Q: The binder is a nanobody, and its target is an HPt domain-containing protein from Chryseolinea.

Target sequence: MKTKSNEVVSTITETAPDGSPLFIVLDEKRFLSFTGSNDGVMRATASAFIKHMPTMTQDLADAAWTDDRERVRAQLHKIKSAMGLFASPVFVKTMTVLESNIGALTRMEMVQSTSRIADTISLLREEVRYFLENLKSFVAK

Starting nanobody, numbered sequentially: QVQLVESGGALVQPGGSLRLSCAASGFTFSVYVVRWYRQAPGKEREWVAGMIIVLGIISYEDSVKGRFTISRDDARNTVYLQMNSLKPEDTAVYYCNVLGGQEYWGQGTQVTVSS

Here is the predicted structure of the unmutated complex.
């Protein structure tokens, strides 16, 4: 997200043959490496992620609404751990900075960042689905 | 080893414009929480604008919304604050602030808005 656009959503369905990234949040190379490109392991790991992350992001939103900084920190840690197999390192590092500095964030910063993390996770879930639907193309490589 | 250096502060007439710069050395802005603060004489330092780059977040204090724009230049490792329609109430020392492994502050740059 280093471009001039502040818009949250980028469509996963667009394929860029030359310069544009196919994935914004997903690090597919890292995921293939961690799972040894084993089809069963990849599908089970990704399916568990897709299934469980909406609950985790809802829990984060609930903590942020009550301004419960310790609970926000705990939820960020859980989400960071869960996304760490899938997400590009810049997102994981940003989550670490927010977690480590939760007490120094303004309320506006905390509310906005937790909301955008939920949007980022929603995008990542769609990217993981696309990756699974096209798994043969990525593994054959 | 980490250093933030602000520049661009000046004396300007009401209604004028200035662009402040915050150049970083020893790290890059991309994963950090970046803010502009200001401190007027006799007042406490106040948050003005902020950016969390990876999440696409840009936010402003209400009194500067529509007049100030925060932006960045990755090639120069620099964050900017474009200030338009300046008012005497904007007179302050402006500080760059970054939350990363710890909290970092620049030295500040003086903006004076006066006839």
């Amino acid at each position: 997200m280093k471009t001039k656009s502040n818009e949250v959503v980028s469509t996963i369905t667009e394929t860029a043959p030359d310069g544009s990234p196919l994935f914004i949040v997903l690090d597919e190379k890292r995921f293939l490496s961690f799972t040894g490109s084993n089809d069963g392991v990849m599908r089970a790991t990704a399916s568990a992620f897709i299934k469980h992350m909406p609950t985790m992001t809802q829990d984060l939103a609930d903590a942020a609404w009550t301004d419960d900084r310790e609970r926000v920190r705990a939820q960020l840690h859980k989400i960071k751990s869960a996304m760490g197999l899938f997400a590009s390192p810049v997102f994981v590092k940003t989550m670490t900075v927010l977690e480590s500095n939760i007490g120094a964030l303004t309320r506006m910063e905390m509310v906005q960042s937790t909301s955008r993390i939920a949007d980022t996770i929603s995008l990542l879930r769609e990217e993981v689905r696309y990756f699974l639907e096209n798994l043969k193309s990525f593994v054959a490589k | 080893q980490v250093q933030l250096v602000e520049s661009g502060g000046a004396l300007v007439q009401p209604g004028g414009s200035l662009r402040l710069s915050c150049a970083a050395s020893g790290f890059t802005f991309s994963v950090y929480v970046v803010r502009w603060y200001r401190q007027a004489p006799g007042k406490e330092r106040e948050w003005v604008a902020g950016m969390i780059i990876v999440l696409g977040i840009i936010s402003y204090e209400d009194s500067v919304k529509g007049r100030f724009t925060i932006s960045r230049d990755d090639a120069r490792n620099t964050v900017y604050l474009q200030m338009n329609s300046l008012k005497p109430e904007d007179t302050a020392v402006y500080y760059c602030n970054v939350l990363g492994g710890q909290e970092y502050w620049g030295q500040g740059t003086q903006v004076t808005v006066s006839s």

How does it sit?

A: It lies against a mostly helical surface. In CDR1, Val31 and Tyr32 cover target Val90, Lys93 and Val97, while Arg35 forms a salt bridge with target Glu109. CDR2's Val54, Leu55 and Ile57 spread over target Thr94, Ser113, Arg116 and their neighbours. CDR3 meets target Asn101 and Ala104, and framework Trp47 rests on target Met108. These structures and all the binding effects, however believable, are computed rather than measured.

Q: Binder Val34 and Ile53 have no steady target contact, while Gly100 hydrogen-bonds through backbone to target Asn101. Would you expect Val34Met/Ile53Ser/Gly100His to destabilise the complex?

A: Yes, it is likely destabilised severely, and no reliable pose emerges. Histidine may crowd a spot suited to glycine, but the mutations aren't separated.

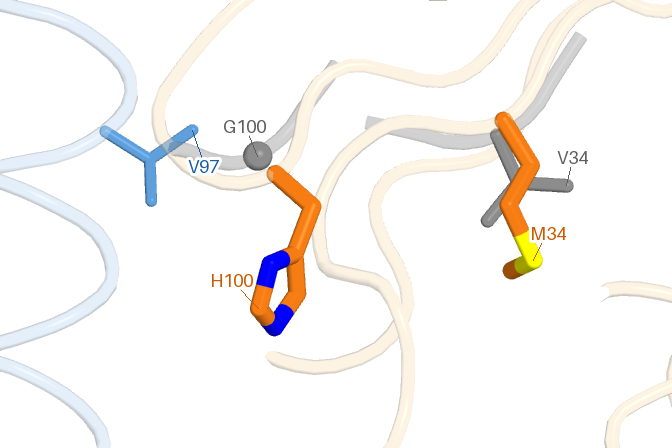
Gly100His and Val34Met with target Val97; in close-ups, old side chains are gray, new ones orange and target residues blue. Here and below, any dashes link polar atoms that lie close in one sampled model; the discussion ignores those that don't recur across predictions.

Q: Binder Tyr32 rests on target Val97. Does Tyr32Phe compromise binding relative to the incumbent, the best design so far?

A: No, it is predicted to roughly match it, so the starting design stays. Phenylalanine touches target Val97 and Asn101. The pose shifts, bringing binder Ile52 against target Glu109 but pulling Val54 off target Val90 and Phe91. The hydroxyl seems dispensable at this stage.

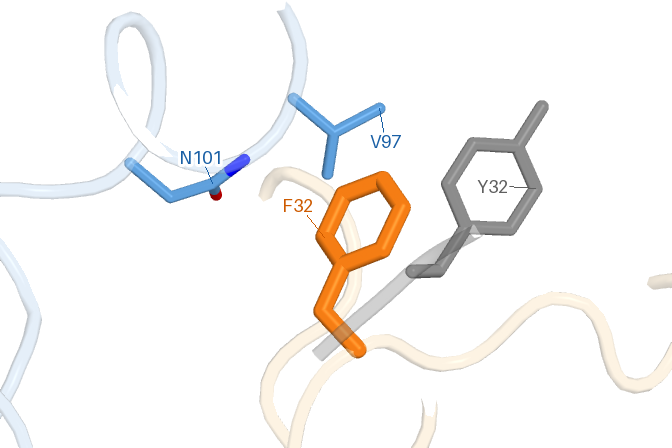
Tyr32Phe with target Val97 and Asn101.

Q: Binder Val54 touches target Val90, Phe91 and Thr94; Phe29 and Ile53 have no steady partner. Any binding penalty from Phe29Gly/Ile53Ser/Val54Leu?

A: None; it's a predicted bonus, and this mutant becomes the incumbent. Leu54 lies on target Thr94 and Val97, while Gly29 and Ser53 stay off the target. In the shifted pose, binder Ser30 reaches target Val97, and Tyr32 reaches target Leu98 and Leu105. Better coverage of this hydrophobic patch may outweigh contacts lost elsewhere, though no single mutation can be credited.

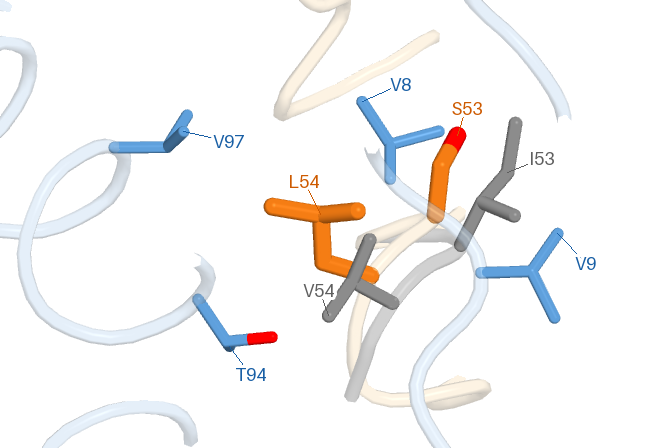
Val54Leu and Ile53Ser with target Thr94 and Val97, the old binder laid onto the new pose.

Q: Binder Ser30 now touches target Val97, and CDR3's Gln102 has no lasting contact. Would Ser30Asp/Gln102Arg disrupt binding?

A: No, it enhances predicted binding, and both mutations carry forward. Asp30 stays on target Val97 and adds a salt bridge to target Lys93. That charge pairing is the likeliest reason, although Arg102, which finds no steady partner, could help indirectly.

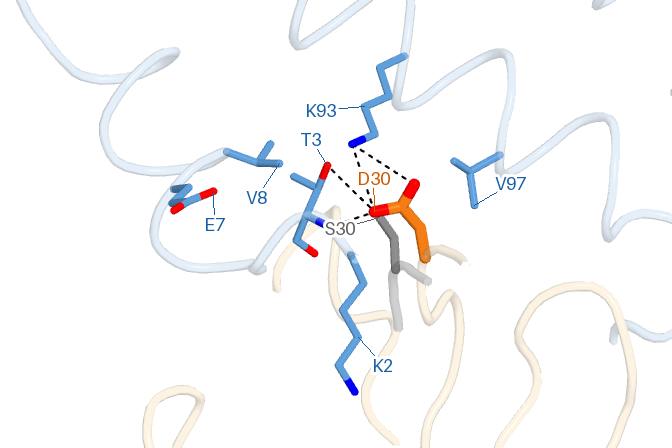
Ser30Asp with target Lys93 and Val97.

Q: Binder Ser53, in CDR2, makes no steady target contact. Would you expect Ser53Gly to destabilise the complex?

A: No, the complex is likely stabilised, and Gly53 joins the incumbent. It has no steady contact either, so contacts don't explain the gain. Glycine's backbone freedom may help the loop seat its neighbouring leucines.

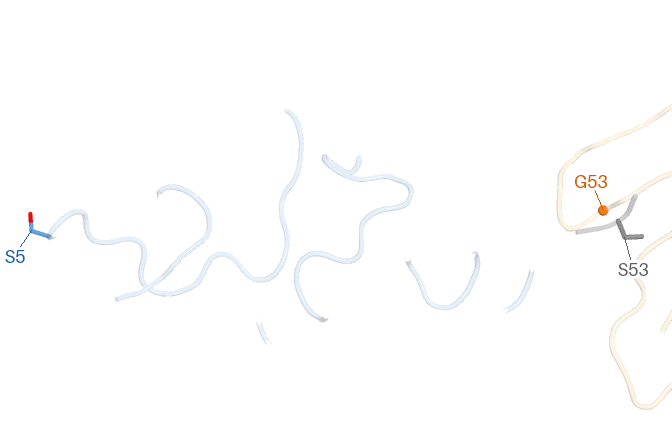
Ser53Gly with target Ser5.

Q: Binder Leu54 covers target Thr94 and Val97, and binder Gly101 has a backbone hydrogen bond to target Asn101. Does Leu54Ala/Gly101Asn compromise binding?

A: Yes, the predicted loss is large, with no dependable pose. Alanine removes much of a hydrophobic side chain, and asparagine may constrain CDR3. Either could be responsible.

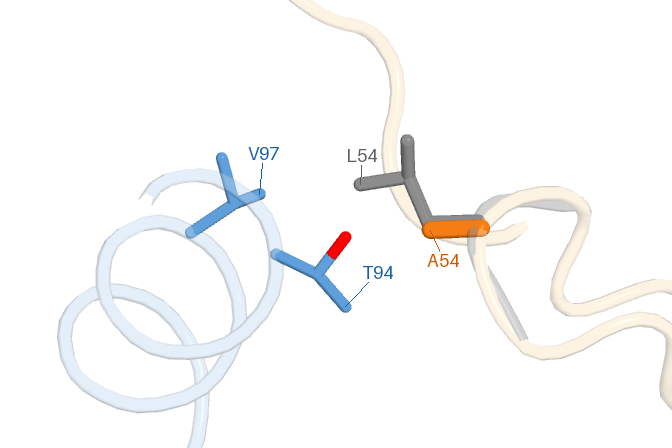
Leu54Ala with target Thr94 and Val97, the mutant laid onto the earlier design's pose.

Q: Binder Tyr32 now spans target Val97, Leu98, Asn101 and Leu105 and hydrogen-bonds to Ser113. Binder Leu99 lies against target Asn101 and Ala104. Any penalty from Tyr32Val/Leu99Ile?

A: Yes, a heavy predicted penalty. Val32 retains only target Val97 and Asn101, Ile99 keeps only target Ala104, and binder Val33 leaves target Glu109. Both replacements remain hydrophobic, so reach and shape probably matter here.

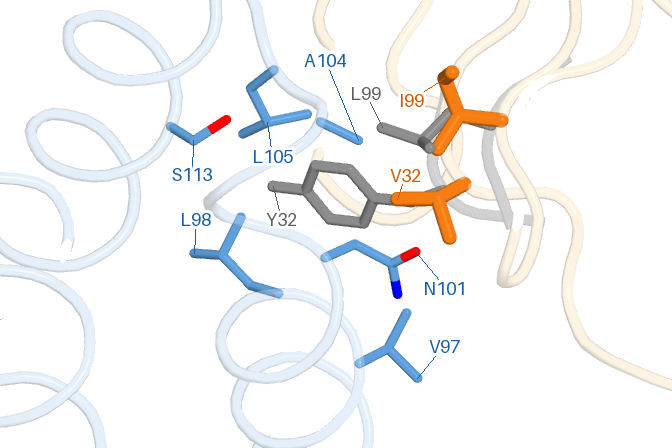
Tyr32Val and Leu99Ile with target Val97, Leu98, Asn101, Ala104, Leu105 and Ser113.

Q: Binder Leu55 nestles against target Thr94, Ser113 and Arg116, with a backbone hydrogen bond to that arginine, which Gly56 just grazes. Tyr32 sits as before. Would Tyr32Ser/Leu55Asn/Gly56Thr disrupt binding?

A: Yes, modelled binding is badly disrupted. Ser32 only brushes target Val97, Asn55 has no steady contact, and Thr56 meets target Phe91 and Thr94 in a shifted pose. Small polar side chains probably cannot replace the ring and the leucine.

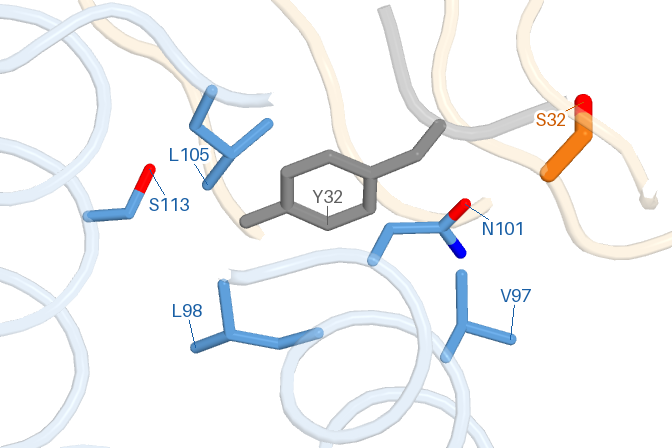
Tyr32Ser with target Val97, Leu98, Asn101, Leu105 and Ser113.

Q: Binder Ile57 leans on target Gln112 and Arg116. Binder Gly100 skims target Asn101, to which Gly101 hydrogen-bonds. Would you expect Ile57Val/Gly100Asn/Gly101Leu to destabilise the complex?

A: Yes, it is likely much less stable. Yet those contacts survive, and binder Leu101 even adds target Ser100. The pose shifts and binder Asp30 slips off target Val97, which hardly explains so large a drop. Replacing the glycines may strain CDR3.

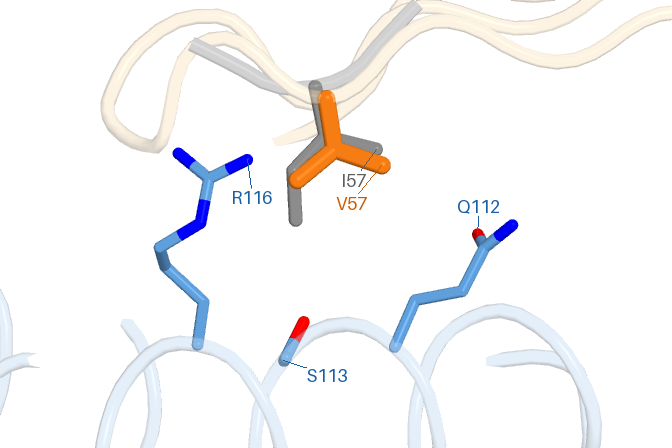
Ile57Val with target Gln112, Ser113 and Arg116.

Q: Binder Leu99, in CDR3, sits against target Asn101 and Ala104. Does Leu99Asn compromise binding relative to the incumbent?

A: Yes, it is predicted to compromise it severely, leaving no trustworthy pose. Asparagine resembles leucine in shape, so polarity is the likely problem: its amide is costly to shield from water against an alanine methyl group.

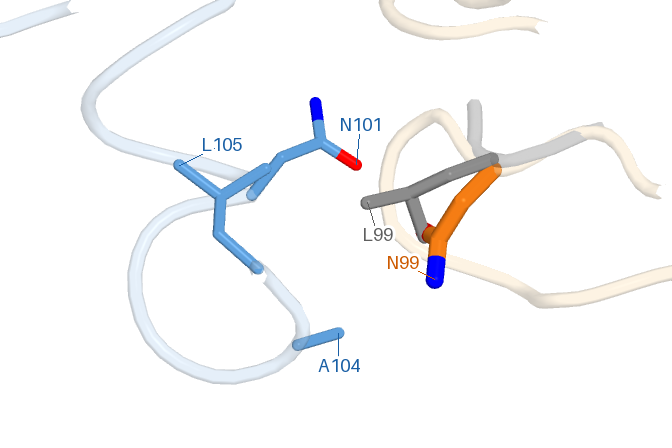
Leu99Asn with target Asn101, Ala104 and Leu105, the mutant laid onto the earlier design's pose.

Q: Binder Tyr32 stretches across target Val97, Leu98, Asn101 and Leu105 to Ser113. Any penalty from Tyr32Ile?

A: Yes, a clear computed penalty. Isoleucine touches only target Val97. Other contacts go too, with binder Leu54 leaving target Thr94 and Leu99 leaving target Asn101. The long, flat ring apparently fills this space and helps seat the other loops.

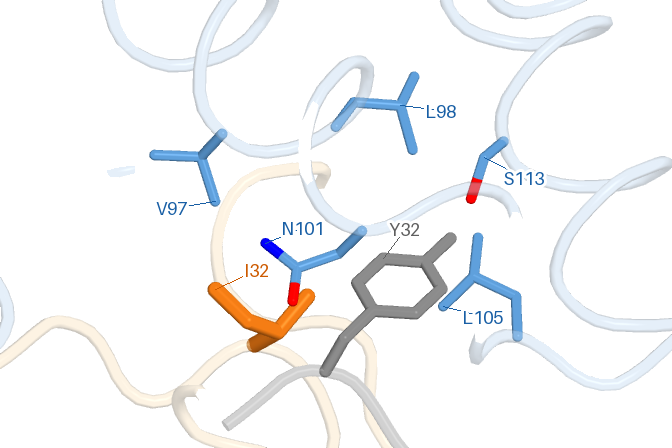
Tyr32Ile with target Val97, Leu98, Asn101, Leu105 and Ser113.

Q: Binder Arg35 forms a salt bridge with target Glu109. Would Arg35Leu disrupt binding?

A: Yes, predicted binding falls sharply, and the placement becomes uncertain. Leucine is shorter and uncharged, so it would presumably leave the glutamate partly covered by the binder without a compensating charge.

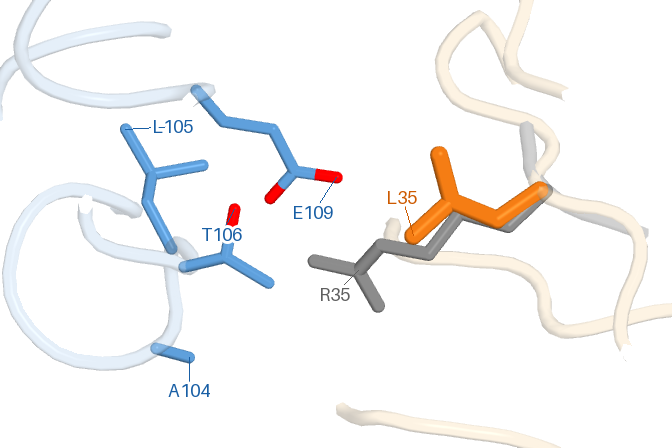
Arg35Leu with target Ala104, Leu105, Thr106 and Glu109, the mutant laid onto the earlier design's pose.

Q: Binder Leu55 contacts target Thr94, Ser113 and Arg116, and Leu99 contacts target Asn101 and Ala104. Would you expect Leu55Ile/Leu99Ala to destabilise the complex?

A: Yes, it is likely destabilised. Ile55 keeps target Ser113 and Arg116, backbone bond included, but loses Thr94. Ala99 scarcely reaches its partners. The shifted pose gives binder Gly100 a backbone bond to target Asn101, apparently too little to offset the thinner packing.

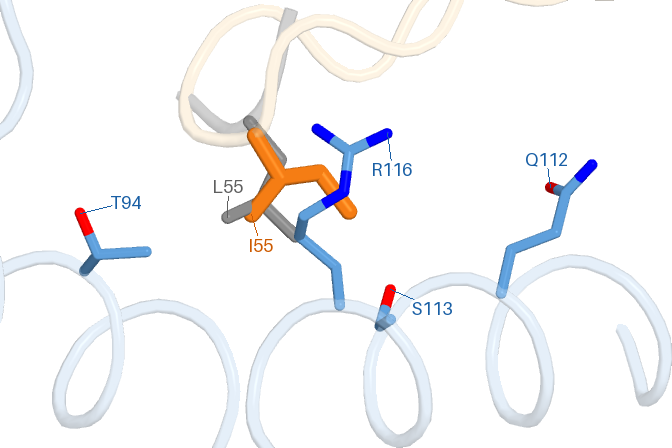
Leu55Ile with target Thr94, Gln112, Ser113 and Arg116, the old binder laid onto the new pose.

Q: Binder Ile52 presses against target Glu109, and Leu55 lies between target Thr94 and Arg116. Does Ile52Val/Leu55Ile compromise binding?

A: Yes, greatly in the prediction, which settles on no convincing pose. The previous mutant held a pose with Ile55, so suspicion falls on shortening binder Ile52, or on the combination.

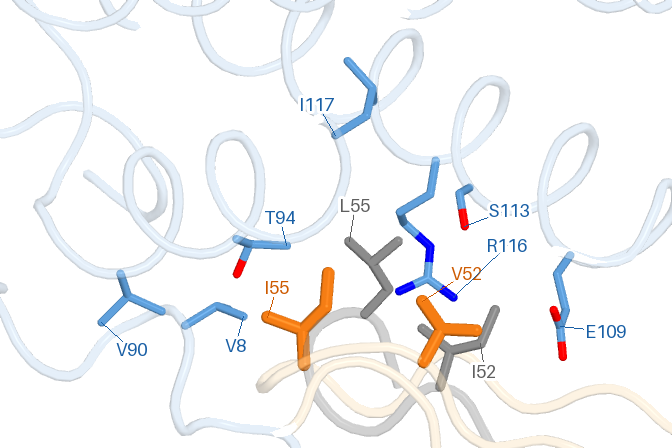
Leu55Ile and Ile52Val with target Thr94, Glu109, Ser113 and Arg116.

Q: Binder Tyr32 lies on the patch formed by target Val97, Leu98 and Leu105. Any penalty from Tyr32Arg?

A: Yes, a large predicted one, with no well-defined pose. Arginine has length, but it lacks the aromatic ring and would probably bury a charge among hydrophobic side chains.

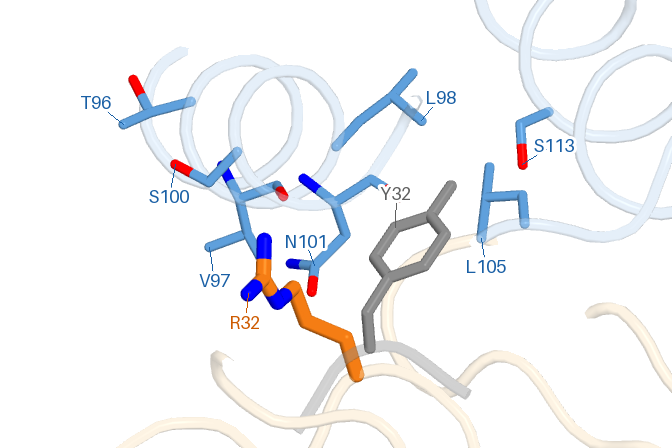
Tyr32Arg with target Val97, Leu98, Asn101, Leu105 and Ser113, the mutant laid onto the earlier design's pose.

Q: Binder Asp30 pairs with target Lys93, Leu55 touches target Thr94, Ser113 and Arg116, and Ser59 hydrogen-bonds to target Gln112. Would Asp30Asn/Leu55Phe/Ser59Asn disrupt binding?

A: Yes, computed binding suffers greatly. Phe55 keeps leucine's contacts and adds target Ile117, while Asn59 keeps its hydrogen bond and adds target Met108. Neutral Asn30 stays on target Val97 but loses the salt bridge. That loss is a plausible cause, though the bulkier residues might also fit poorly.

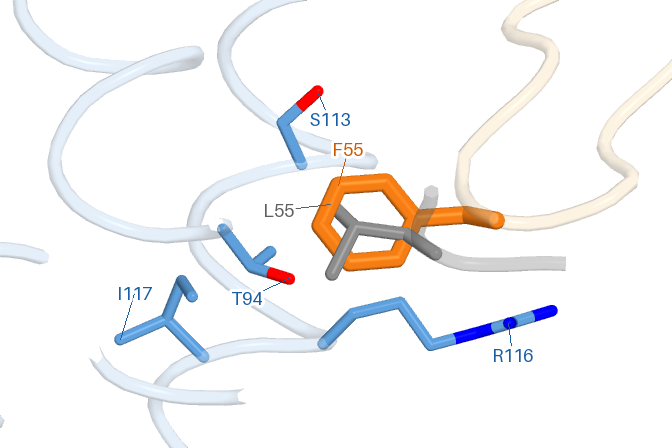
Leu55Phe with target Thr94, Ser113, Arg116 and Ile117.

Q: Binder Tyr32 covers the patch around target Leu98, Leu54 touches target Thr94 and Val97, and Leu55 reaches target Arg116. Would you expect Tyr32Asp/Leu54Pro/Leu55Glu to destabilise the complex?

A: Yes, it is likely plainly less stable. In a shifted pose, Asp32 touches target Val97 and hydrogen-bonds to Asn101, Pro54 meets target Val90, Lys93 and Thr94, and Glu55 forms a salt bridge with target Arg116. These polar gains apparently don't repay the lost hydrophobic cover.

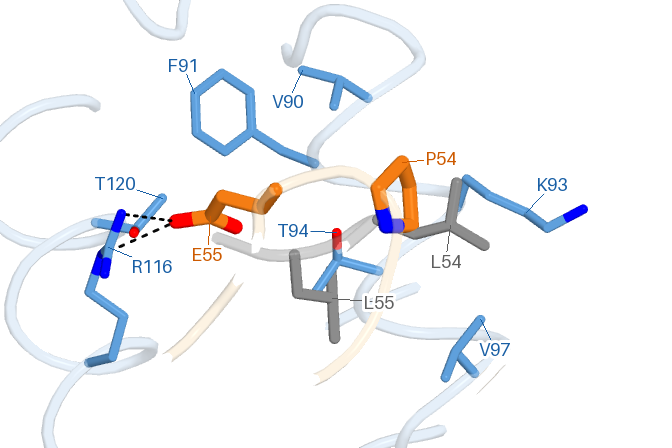
Leu55Glu and Leu54Pro with target Val90, Phe91, Lys93, Thr94, Val97 and Arg116, the old binder laid onto the new pose.

Q: Which design comes out best?

A: The incumbent carrying Phe29Gly/Ser30Asp/Ile53Gly/Val54Leu/Gln102Arg. It is predicted to bind far better than the start, with a confidently modelled interface.

Final nanobody: QVQLVESGGALVQPGGSLRLSCAASGFTGDVYVVRWYRQAPGKEREWVAGMIGLLGIISYEDSVKGRFTISRDDARNTVYLQMNSLKPEDTAVYYCNVLGGREYWGQGTQVTVSS

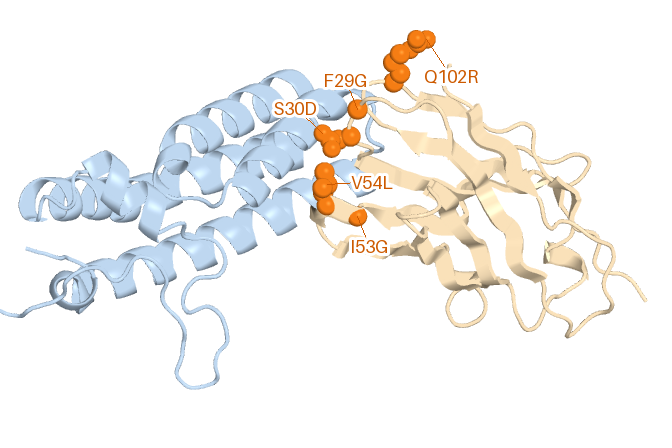
The whole final complex, with the target pale blue, the binder pale orange and side chains that differ from the start as orange spheres.

Q: What does this target want from a binder?

A: The predictions favor hydrophobic cover flanked by complementary charges. The best-supported choices are an aromatic ring at binder 32 over target Val97, Leu98 and Leu105, leucine at 99 against target Ala104, and arginine at 35 facing target Glu109. Glycine does better than serine at 53, without any steady target contact.

Combined mutations give more tentative support to aspartate at binder 30 for target Lys93, isoleucine at 52 against target Glu109, and leucines at 54 and 55 across target Thr94, Val97 and Arg116. They also favor keeping CDR3's glycines at 100 and 101.

The predictions argue against small or charged residues at binder 32, a polar one at 99, and removing the charge at 35. Extra contacts elsewhere seem a poor trade for a salt bridge or a well-covered hydrophobic patch.